A leucine near the end of the target chain gives this site its character. It sits in a loop, offering a greasy patch among backbone groups that can form hydrogen bonds. The target is a Fe2OG dioxygenase domain-containing protein from Rosaceae, and the binder is a small protein of 63 residues. Both the structures and the outcomes described here are computed estimates, and only experiments could confirm them.

Target sequence: MGVTGRNTQEAKIPVVDFSKIINHTSSTTSSSSCWVEARAQVCQALEEYGCFVATLSDADADADEYNKIFGSLDELFGFPKEIKLQNTYDKPFRGYHSPNDVHEGLGIDDPTNPQAIHNFANLFWPNGNHPNFSESADGYAKVVVRLDETVTRMIFEHYGVDNKWCESHIGATDYVLRLHKYDGAGAAGEEHMALPEHTDMNLTTIIHQNHVNGLEVKIANGEWVPFDVSPNSFIFMTGDGFQVWSNDRIKPCVHRVMMSDKEVRYSVLLSTFHSGTISVPEELIDDQHPLRYKPLNHLQYLASQLGQNYRVCVNNFCGL

Starting binder: QMTDDEREEQFQQELEQLLERIEEDAENGNPAALAKDFKELSQFEQEFQEFQREMQEEEAKRR

Predicted structure:
């Protein structure tokens, strides 16, 4: 079908301004006009796309706070694979993974704990010889955890779920900081798919990248859309966990990474998981949205993917 | 001496048993047992990933 109408519009992922929200989330009034407007934009975007772009700062100096970490990534990913393979944890899908020849990732569990960052960095720079990395990772983790908590509160408020359940949810959230490298395109500028189409099995993903693009989201009409990002921008995505929690109101973001630039793409992600069981709140069950999911033990769901040749579907795992 | 197919079947059997135990421990609300289960699962994942790397290296050599 051709595009028709008064004007031709390309789909764009919504951009939401958090610059006046993220630094003042301790305000006694969460009903300020900035908060209410941002909450509406966020929740509409999550229902329509499963993602949006958050801008956190108007000032270049604030952007430096969460961009310094990129200065360490060439050296970090340049270490031998034998060292990277020591990045392991006592939970599945944590630490070093290299799903294909053009993509590898490292992980830091519990990144708001400075000791966790130091333990990770000591694998690569022994004897505490990593102040630049550790300081930048600590600053980064604080920013993205605050953003995740802020959006989570917006989601719970939007659907009218009591604040005590929001605080319980936040208290049960496991945070994982991930660092990803995607090889650039080939010598003749040959495009390649560094990460195929998928949804995340987690609750949420927050992505910040260097200047090299590649991340795309699939929208309802089947088109792939890039993000409009800048050094002060973060991409926020919801995964299967919020699809379940919201009783299908919030979409899991379908995305991929396509490399057409010759330079390496780096991204730093916050990935969040529920440490226990995700249940649909009573407020989200009505005639238009009858209960669709039984309670979901989140790590059990993630574990079910191991050893499978096909993607486990959350509806098959815990659907009614 | 196990073949690659026999090793893969052993991994699948171990995984099935561990997932069943995780399901039971989750239903019983036992956080300490679940933590132990997930530690064993992480160890399984690391061993399975090493096996998969060995298989990929063998396939590349046959080119």
């Amino acid at each position: 079908m051709g595009v028709t109408g008064r004007n031709t519009q390309e789909a764009k992922i919504p951009v939401v301004d958090f610059s006046k929200i993220i630094n003042h989330t301790s305000s006694t009034t969460s009903s300020s006009s900035c908060w209410v407007e941002a909450r509406a934009q966020v929740c509409q975007a999550l229902e329509e796309y499963g993602c949006f772009v958050a801008t956190l700062s108007d000032a270049d100096a604030d952007a430096d706070e969460y961009n310094k970490i990129f200065g360490s990534l060439d050296e970090l990913f340049g270490f031998p694979k034998e060292i990277k393979l020591q990045n392991t944890y006592d939970k599945p899908f944590r630490g070093y993974h290299s799903p294909n020849d053009v993509h590898e990732g490292l992980g830091i569990d519990d990144p708001t704990n400075p000791q966790a960052i130091h333990n990770f960095a000591n694998l690569f720079w022994p004897n505490g010889n990593h102040p630049n990395f550790s300081e930048s990772a600590d600053g980064y983790a604080k920013v993205v955890v605050r953003l995740d908590e802020t959006v989570t509160r917006m989601i719970f408020e939007h659907y009218g779920v009591d604040n005590k359940w929001c605080e319980s949810h936040i208290g049960a959230t496991d945070y994982v900081l991930r660092l990803h490298k995607y090889d650039g395109a080939g010598a003749a500028g040959e495009e390649h798919m560094a990460l195929p189409e998928h949804t995340d099995m987690n609750l949420t993903t927050i992505i910040h990248q260097n200047h090299v693009n590649g991340l795309e989201v699939k929208i309802a009409n089947g088109e792939w859309v890039p993000f409009d990002v800048s050094p002060n921008s973060f991409i926020f995505m919801t995964g299967d966990g919020f699809q379940v929690w919201s009783n299908d109101r919030i979409k899991p973001c379908v995305h991929r990474v396509m490399m057409s630039d010759k330079e390496v793409r780096y991204s730093v992600l916050l990935s969040t998981f529920h440490s226990g069981t995700i249940s649909v709140p009573e407020e989200l069950i009505d005639d238009q949205h009858p209960l669709r999911y039984k309670p979901l033990n989140h790590l059990q769901y993630l574990a079910s993917q191991l050893g499978q040749n096909y993607r486990v579907c959350v509806n098959n795992f815990c659907g009614l | 001496q196990m073949t690659d197919d026999e090793r893969e079947e052993q991994f699948q059997q171990e995984l099935e048993q561990l997932l069943e135990r995780i399901e039971e421990d989750a239903e019983n609300g036992n956080p300490a047992a679940l933590a132990k289960d997930f530690k064993e699962l992480s160890q399984f994942e690391q061993e399975f990933q090493e096996f998969q790397r060995e298989m990929q290296e063998e396939e590349a050599k046959r080119r």

That leucine is Leu306. Around it lie a helix carrying Gln300 and Ala303, a loop running from Thr88 to Phe93, and another loop around His97. The binder meets them with two helices: helix 1 faces Gln300, Ala303 and Leu306, while helix 2 spans Leu306 and the Thr88 to Phe93 loop. Each step below mutates the baseline, meaning the best design so far.

### Step 1: E8Q and A26Q

Both mutations are in the binder's helix 1. Glu8 has no lasting contact with the target, and Ala26 only grazes Asn297 and Gln300.

The double mutant ranks higher than the starting design and becomes the baseline. Gln8 now hydrogen-bonds through its side chain to the backbone of Gly307 and to Asn309, while Gln26 stays at the edge of Asn297. A few contacts elsewhere fade, including that of Ile22 with Gln300. A neutral amide probably suits this polar loop, but the two mutations came together, so neither can claim the gain.

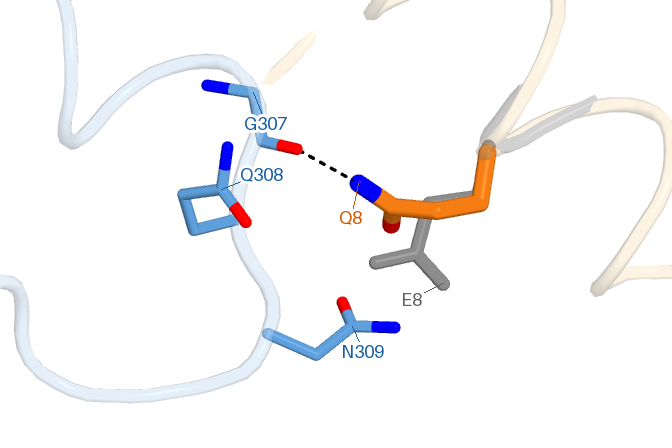
E8Q beside the target's Gly307, Gln308 and Asn309, with the old side chain in gray, the new one in orange and the target's residues in blue; the old binder is laid onto the new pose. Throughout, dashed lines are the polar contacts of just the one model drawn; the description keeps to bonds found in a majority of the models.

### Step 2: L19T and F44M

Leu19, in helix 1, rests its side chain on the target's Gln300 and Ala303, and its backbone hydrogen-bonds to Gln300. Phe44, in helix 2, lies against Leu306.

This pair is expected to reduce affinity, so the baseline stays. The backbone bond at position 19 survives, but Thr19 loses the side-chain contacts, and Met44 no longer holds Leu306. Phe11 moves onto Leu306 and Gly307, and Gln12 gains a hydrogen bond to Gln308, apparently without making up the loss. Less greasy contact is a likely reason, though the step can't say which mutation matters more.

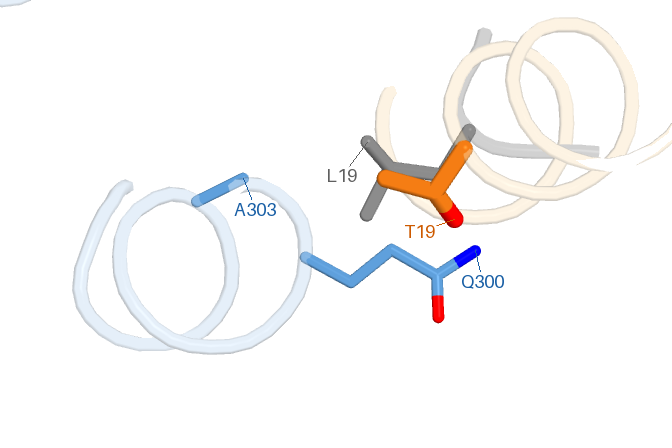
L19T, with the target's Gln300 and Ala303.

### Step 3: L19E

Position 19 changes again, this time alone. In the baseline, Leu19 still covers Gln300 and Ala303 and keeps its backbone hydrogen bond to Gln300.

L19E is predicted to diminish binding by a wide margin, and the baseline is unchanged. The model finds no placement of Glu19 that can be trusted, so there are no new contacts to interpret. The plainest inference is that a charged side chain is a poor replacement for a greasy one beside Ala303.

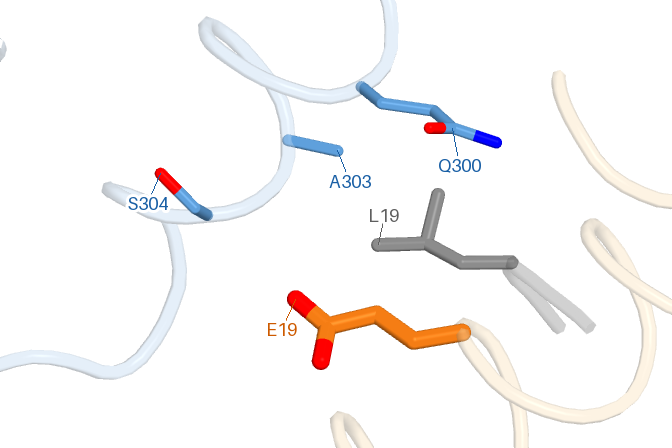
L19E, with the target's Gln300, Ala303 and Ser304.

### Step 4: L15N and S42A

Leu15, in helix 1, touches Leu306. Ser42, in helix 2, hydrogen-bonds through its side chain to the backbone of Tyr89 and Lys91 and also rests on Lys91.

The double mutant ranks far higher and is the new baseline. Asn15 keeps its touch on Leu306 and adds side-chain hydrogen bonds to the backbone of Ala303 and Leu306. Ala42 gives up both of the serine's hydrogen bonds and keeps only the contact with Lys91. The new polar contacts at position 15 may outweigh those lost at 42, but neither mutation was tried alone.

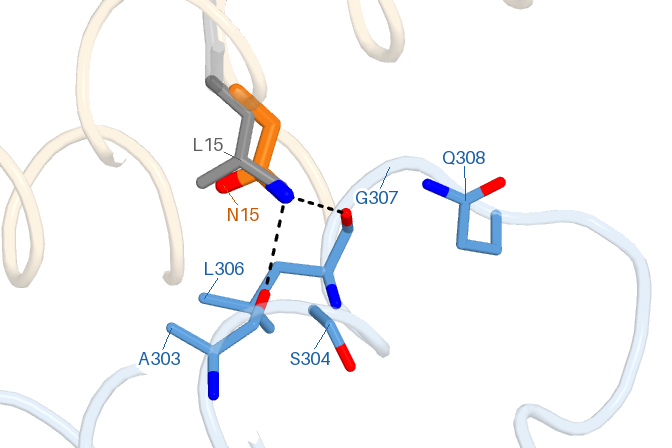
L15N, with the target's Ala303, Ser304, Leu306, Gly307 and Gln308.

### Step 5: F38L

Phe38 sits near the start of helix 2, against the target's Lys91 and Leu299.

F38L is predicted to boost binding, and it is carried forward. Leu38 keeps Leu299 and trades Lys91 for Pro92, while neighboring Ala42 also reaches Pro92. A smaller side chain that is still greasy seems to fit better here, perhaps by letting this stretch of the helix meet the proline.

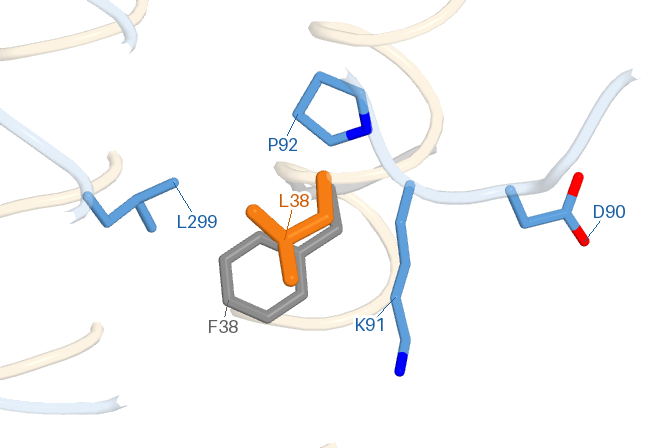
F38L, with the target's Asp90, Lys91, Pro92 and Leu299.

### Step 6: E23Q

Glu23, in helix 1, makes only glancing contact with Gln300. The mutation removes its negative charge and keeps nearly the same size.

E23Q ranks level with the baseline, which stays as it was. Gln23 makes the same glancing contact. With so little touching the target, the charge here probably counts for little.

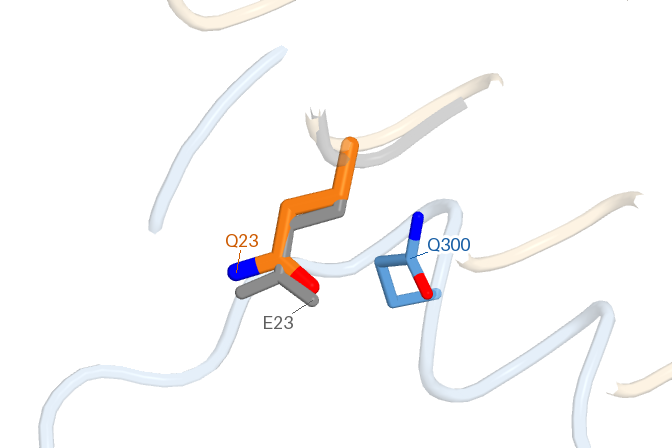
E23Q, with the target's Gln300.

### Step 7: Q46R

Gln46, in helix 2, lies at the fringe of the interface, lightly touching Thr88.

No real change in affinity is expected, and the mutation is not kept. Arg46 settles more firmly against Thr88, but Leu41 loses its contact with Ala303. The gain and the loss may roughly cancel.

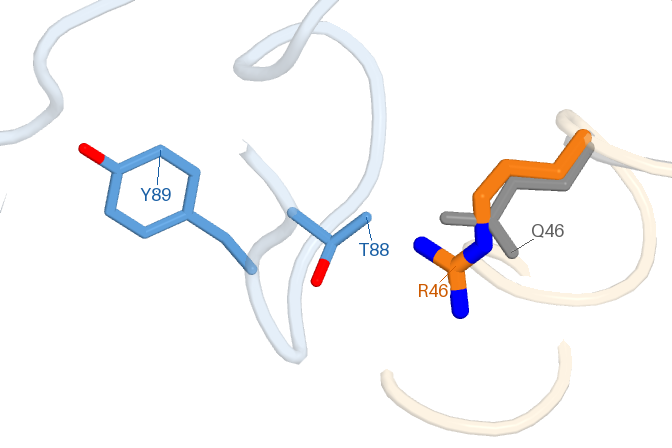
Q46R, with the target's Thr88 and Tyr89.

### Step 8: A35S

Ala35, at the start of helix 2, comes only just within reach of Asp90. Serine adds a small polar group.

The mutant ranks about even with the baseline, which stands. Ser35 has no lasting contact with the target. Gln12, far off in helix 1, picks up a hydrogen bond to Gln308, but the prediction doesn't reward it noticeably.

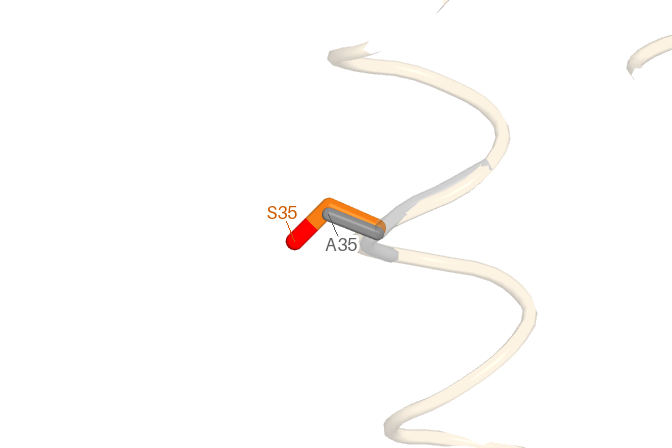
A35S, with no target residue close enough to be drawn.

### Step 9: N28A

Asn28 is near the end of helix 1 and makes no steady contact with the target. The mutation trims it to alanine.

Predicted binding is essentially unchanged, and the baseline remains. Ala28 doesn't touch the target either, which fits a position outside the interface.

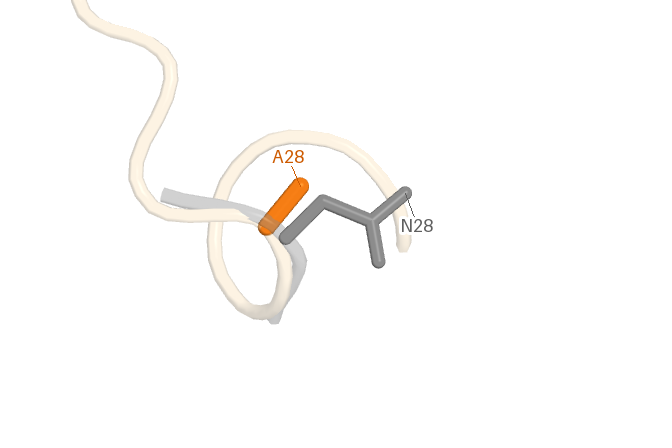
N28A, with no target residue close enough to be drawn.

### Step 10: A42K

Ala42 now rests on both Lys91 and Pro92. Lysine puts a long, positively charged side chain in its place.

A42K ranks lower, and the baseline keeps its alanine. Lys42 stays against Lys91 and gains a side-chain hydrogen bond to the backbone of Arg94. Around it, though, Leu38 loses Pro92, Glu45 loses its contact with Phe93, and the backbone hydrogen bond between Lys39 and Asp90 disappears. Bulk and a positive charge beside the target's own lysine are a likely cause.

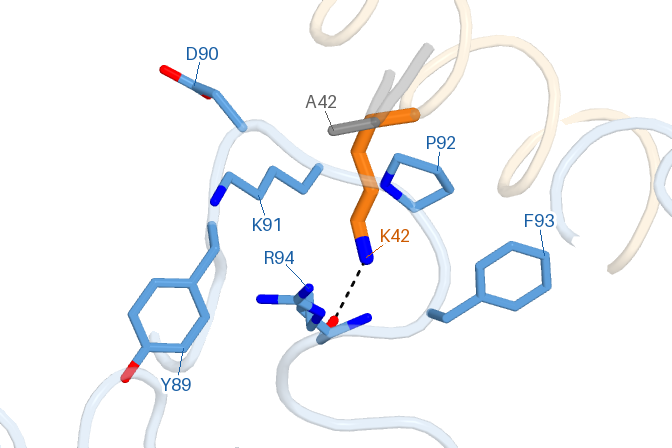
A42K, with the target's Tyr89, Asp90, Lys91, Pro92, Phe93 and Arg94.

### Step 11: Q49F

Gln49, in helix 2, lies against His97. Phenylalanine swaps its polar amide for an aromatic ring.

The two designs rank about equally, so the mutation is not adopted. Phe49 keeps His97 and adds Leu306. The contacts don't explain why this extra greasy touch brings no predicted benefit.

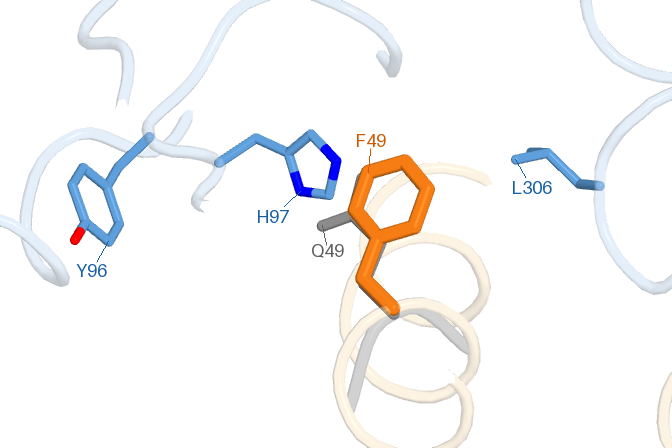
Q49F, with the target's Tyr96, His97 and Leu306.

### Step 12: F11L and L19F

Both mutations are in helix 1. Phe11 only brushes Gly307. Leu19 covers Gln300, Ala303 and Ser304, with its backbone hydrogen-bonded to Gln300.

This pair is expected to reduce affinity severely, and the baseline holds. Leu11 brushes Gly307 just as before. Phe19 stays on Gln300 but turns to Phe317, losing Ala303, Ser304 and the backbone hydrogen bond. Gln26 gains a hydrogen bond to Gln300, while Ala42 loses Pro92. The larger ring may be too big for the leucine's place, though the mutations were not tested apart.

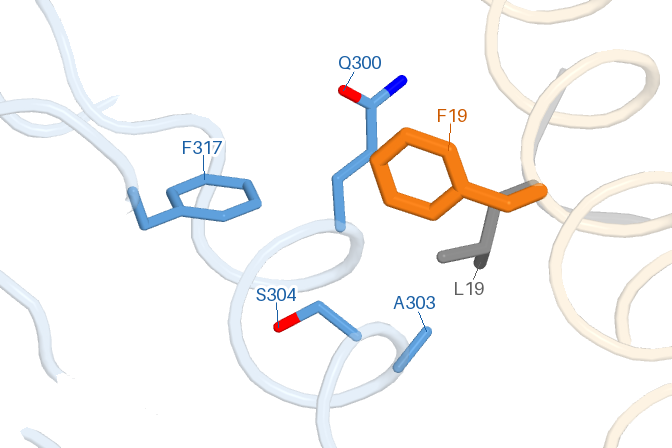
L19F, with the target's Gln300, Ala303, Ser304 and Phe317.

### Step 13: F44R and E45R

These neighbors are in helix 2. Phe44 lies on Leu306 and Gly307. Glu45 touches Pro92, Phe93 and Leu306, and its side chain hydrogen-bonds to the backbone of Phe93.

The double mutant ranks far lower, leaving the baseline in place. Neither arginine has a placement the model can vouch for, so the new contacts are unknown. Swapping a greasy ring and a negative charge for two positive charges probably costs the old contacts, but the share of each mutation can't be told.

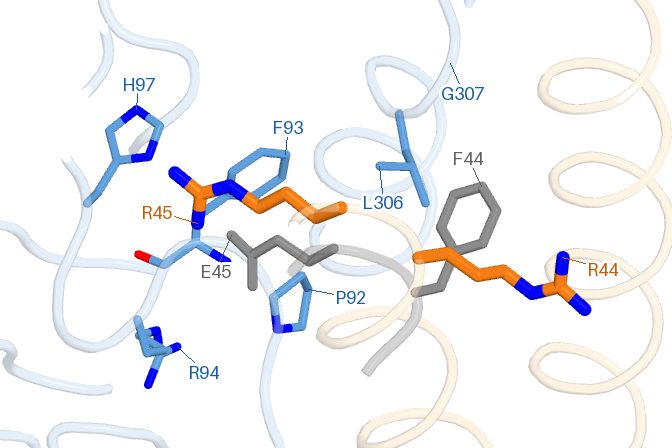
F44R and E45R, with the target's Pro92, Phe93, Arg94, His97, Leu306 and Gly307.

### Step 14: E23Q and E24K

Glu23 grazes Gln300, and its neighbor Glu24 has no steady contact with the target. Together the mutations make this part of helix 1 less negative.

The prediction barely moves, and the baseline stays. Gln23 still grazes Gln300, and Lys24 touches nothing steadily. Charge at this edge again seems to matter little.

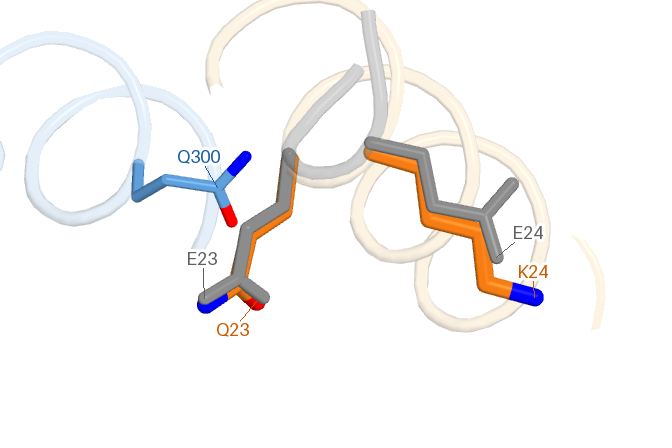
E23Q and E24K, with the target's Gln300.

### Step 15: E23Q and Q46R

This step joins two mutations seen before, one in each helix. Glu23 skims Gln300, and Gln46 lightly meets Thr88.

The pair performs on a par with the baseline, so neither mutation is carried forward. Gln23 is as loosely placed as the glutamate was, while Arg46 again sits more firmly on Thr88. That one added contact at the rim doesn't appear to be worth much.

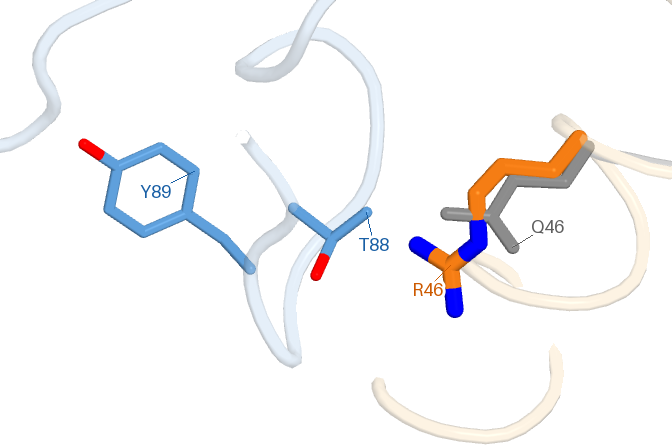
Q46R, with the target's Thr88 and Tyr89.

### The design that remains

The best design is the baseline set at step 5. It carries E8Q, A26Q, L15N, S42A and F38L, and ranks far higher than the starting design.

Final binder: QMTDDERQEQFQQENEQLLERIEEDQENGNPAALAKDLKELAQFEQEFQEFQREMQEEEAKRR

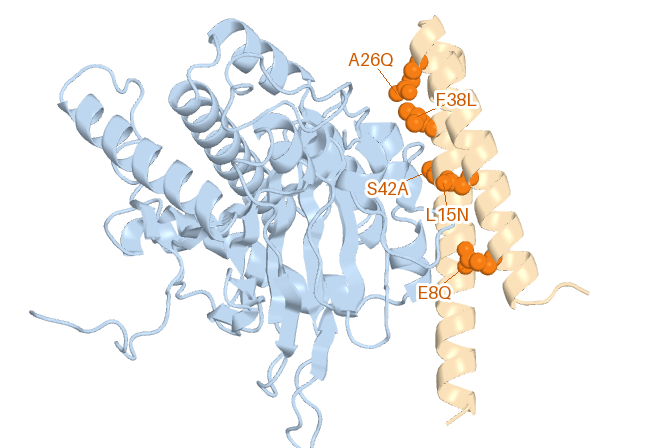
The whole final complex, with the target in pale blue, the binder in pale orange and the side chains that differ from the start shown as orange spheres.

### What this target wants from a binder

The predictions favor a greasy core with well-placed polar contacts around it. At position 19, leucine suits Gln300 and Ala303: glutamate alone ranks far lower, and threonine and phenylalanine also did worse, though each came with a second mutation. Position 38 wants a greasy side chain of moderate size, with leucine ahead of phenylalanine against Leu299 and Pro92.

Leu41, Phe44 and Phe48 also cover the Leu306 region. Keeping Phe44, and Glu45 beside it, looks prudent, although their replacements were never tested singly.

Polar side chains fit where they can reach the target's backbone. Asn15 does so at Ala303 and Leu306, and Gln8 at Gly307, but both arrived with partners, so their own worth is likely rather than shown. Position 42 favors something small: alanine ranks above lysine, while its comparison with serine is clouded by L15N.

Positions 23, 24, 28, 35, 46 and 49 tolerated the changes tried, so they offer freedom more than predicted gain. What to avoid is a negative charge at 19, a long positive side chain at 42, and arginines together at 44 and 45.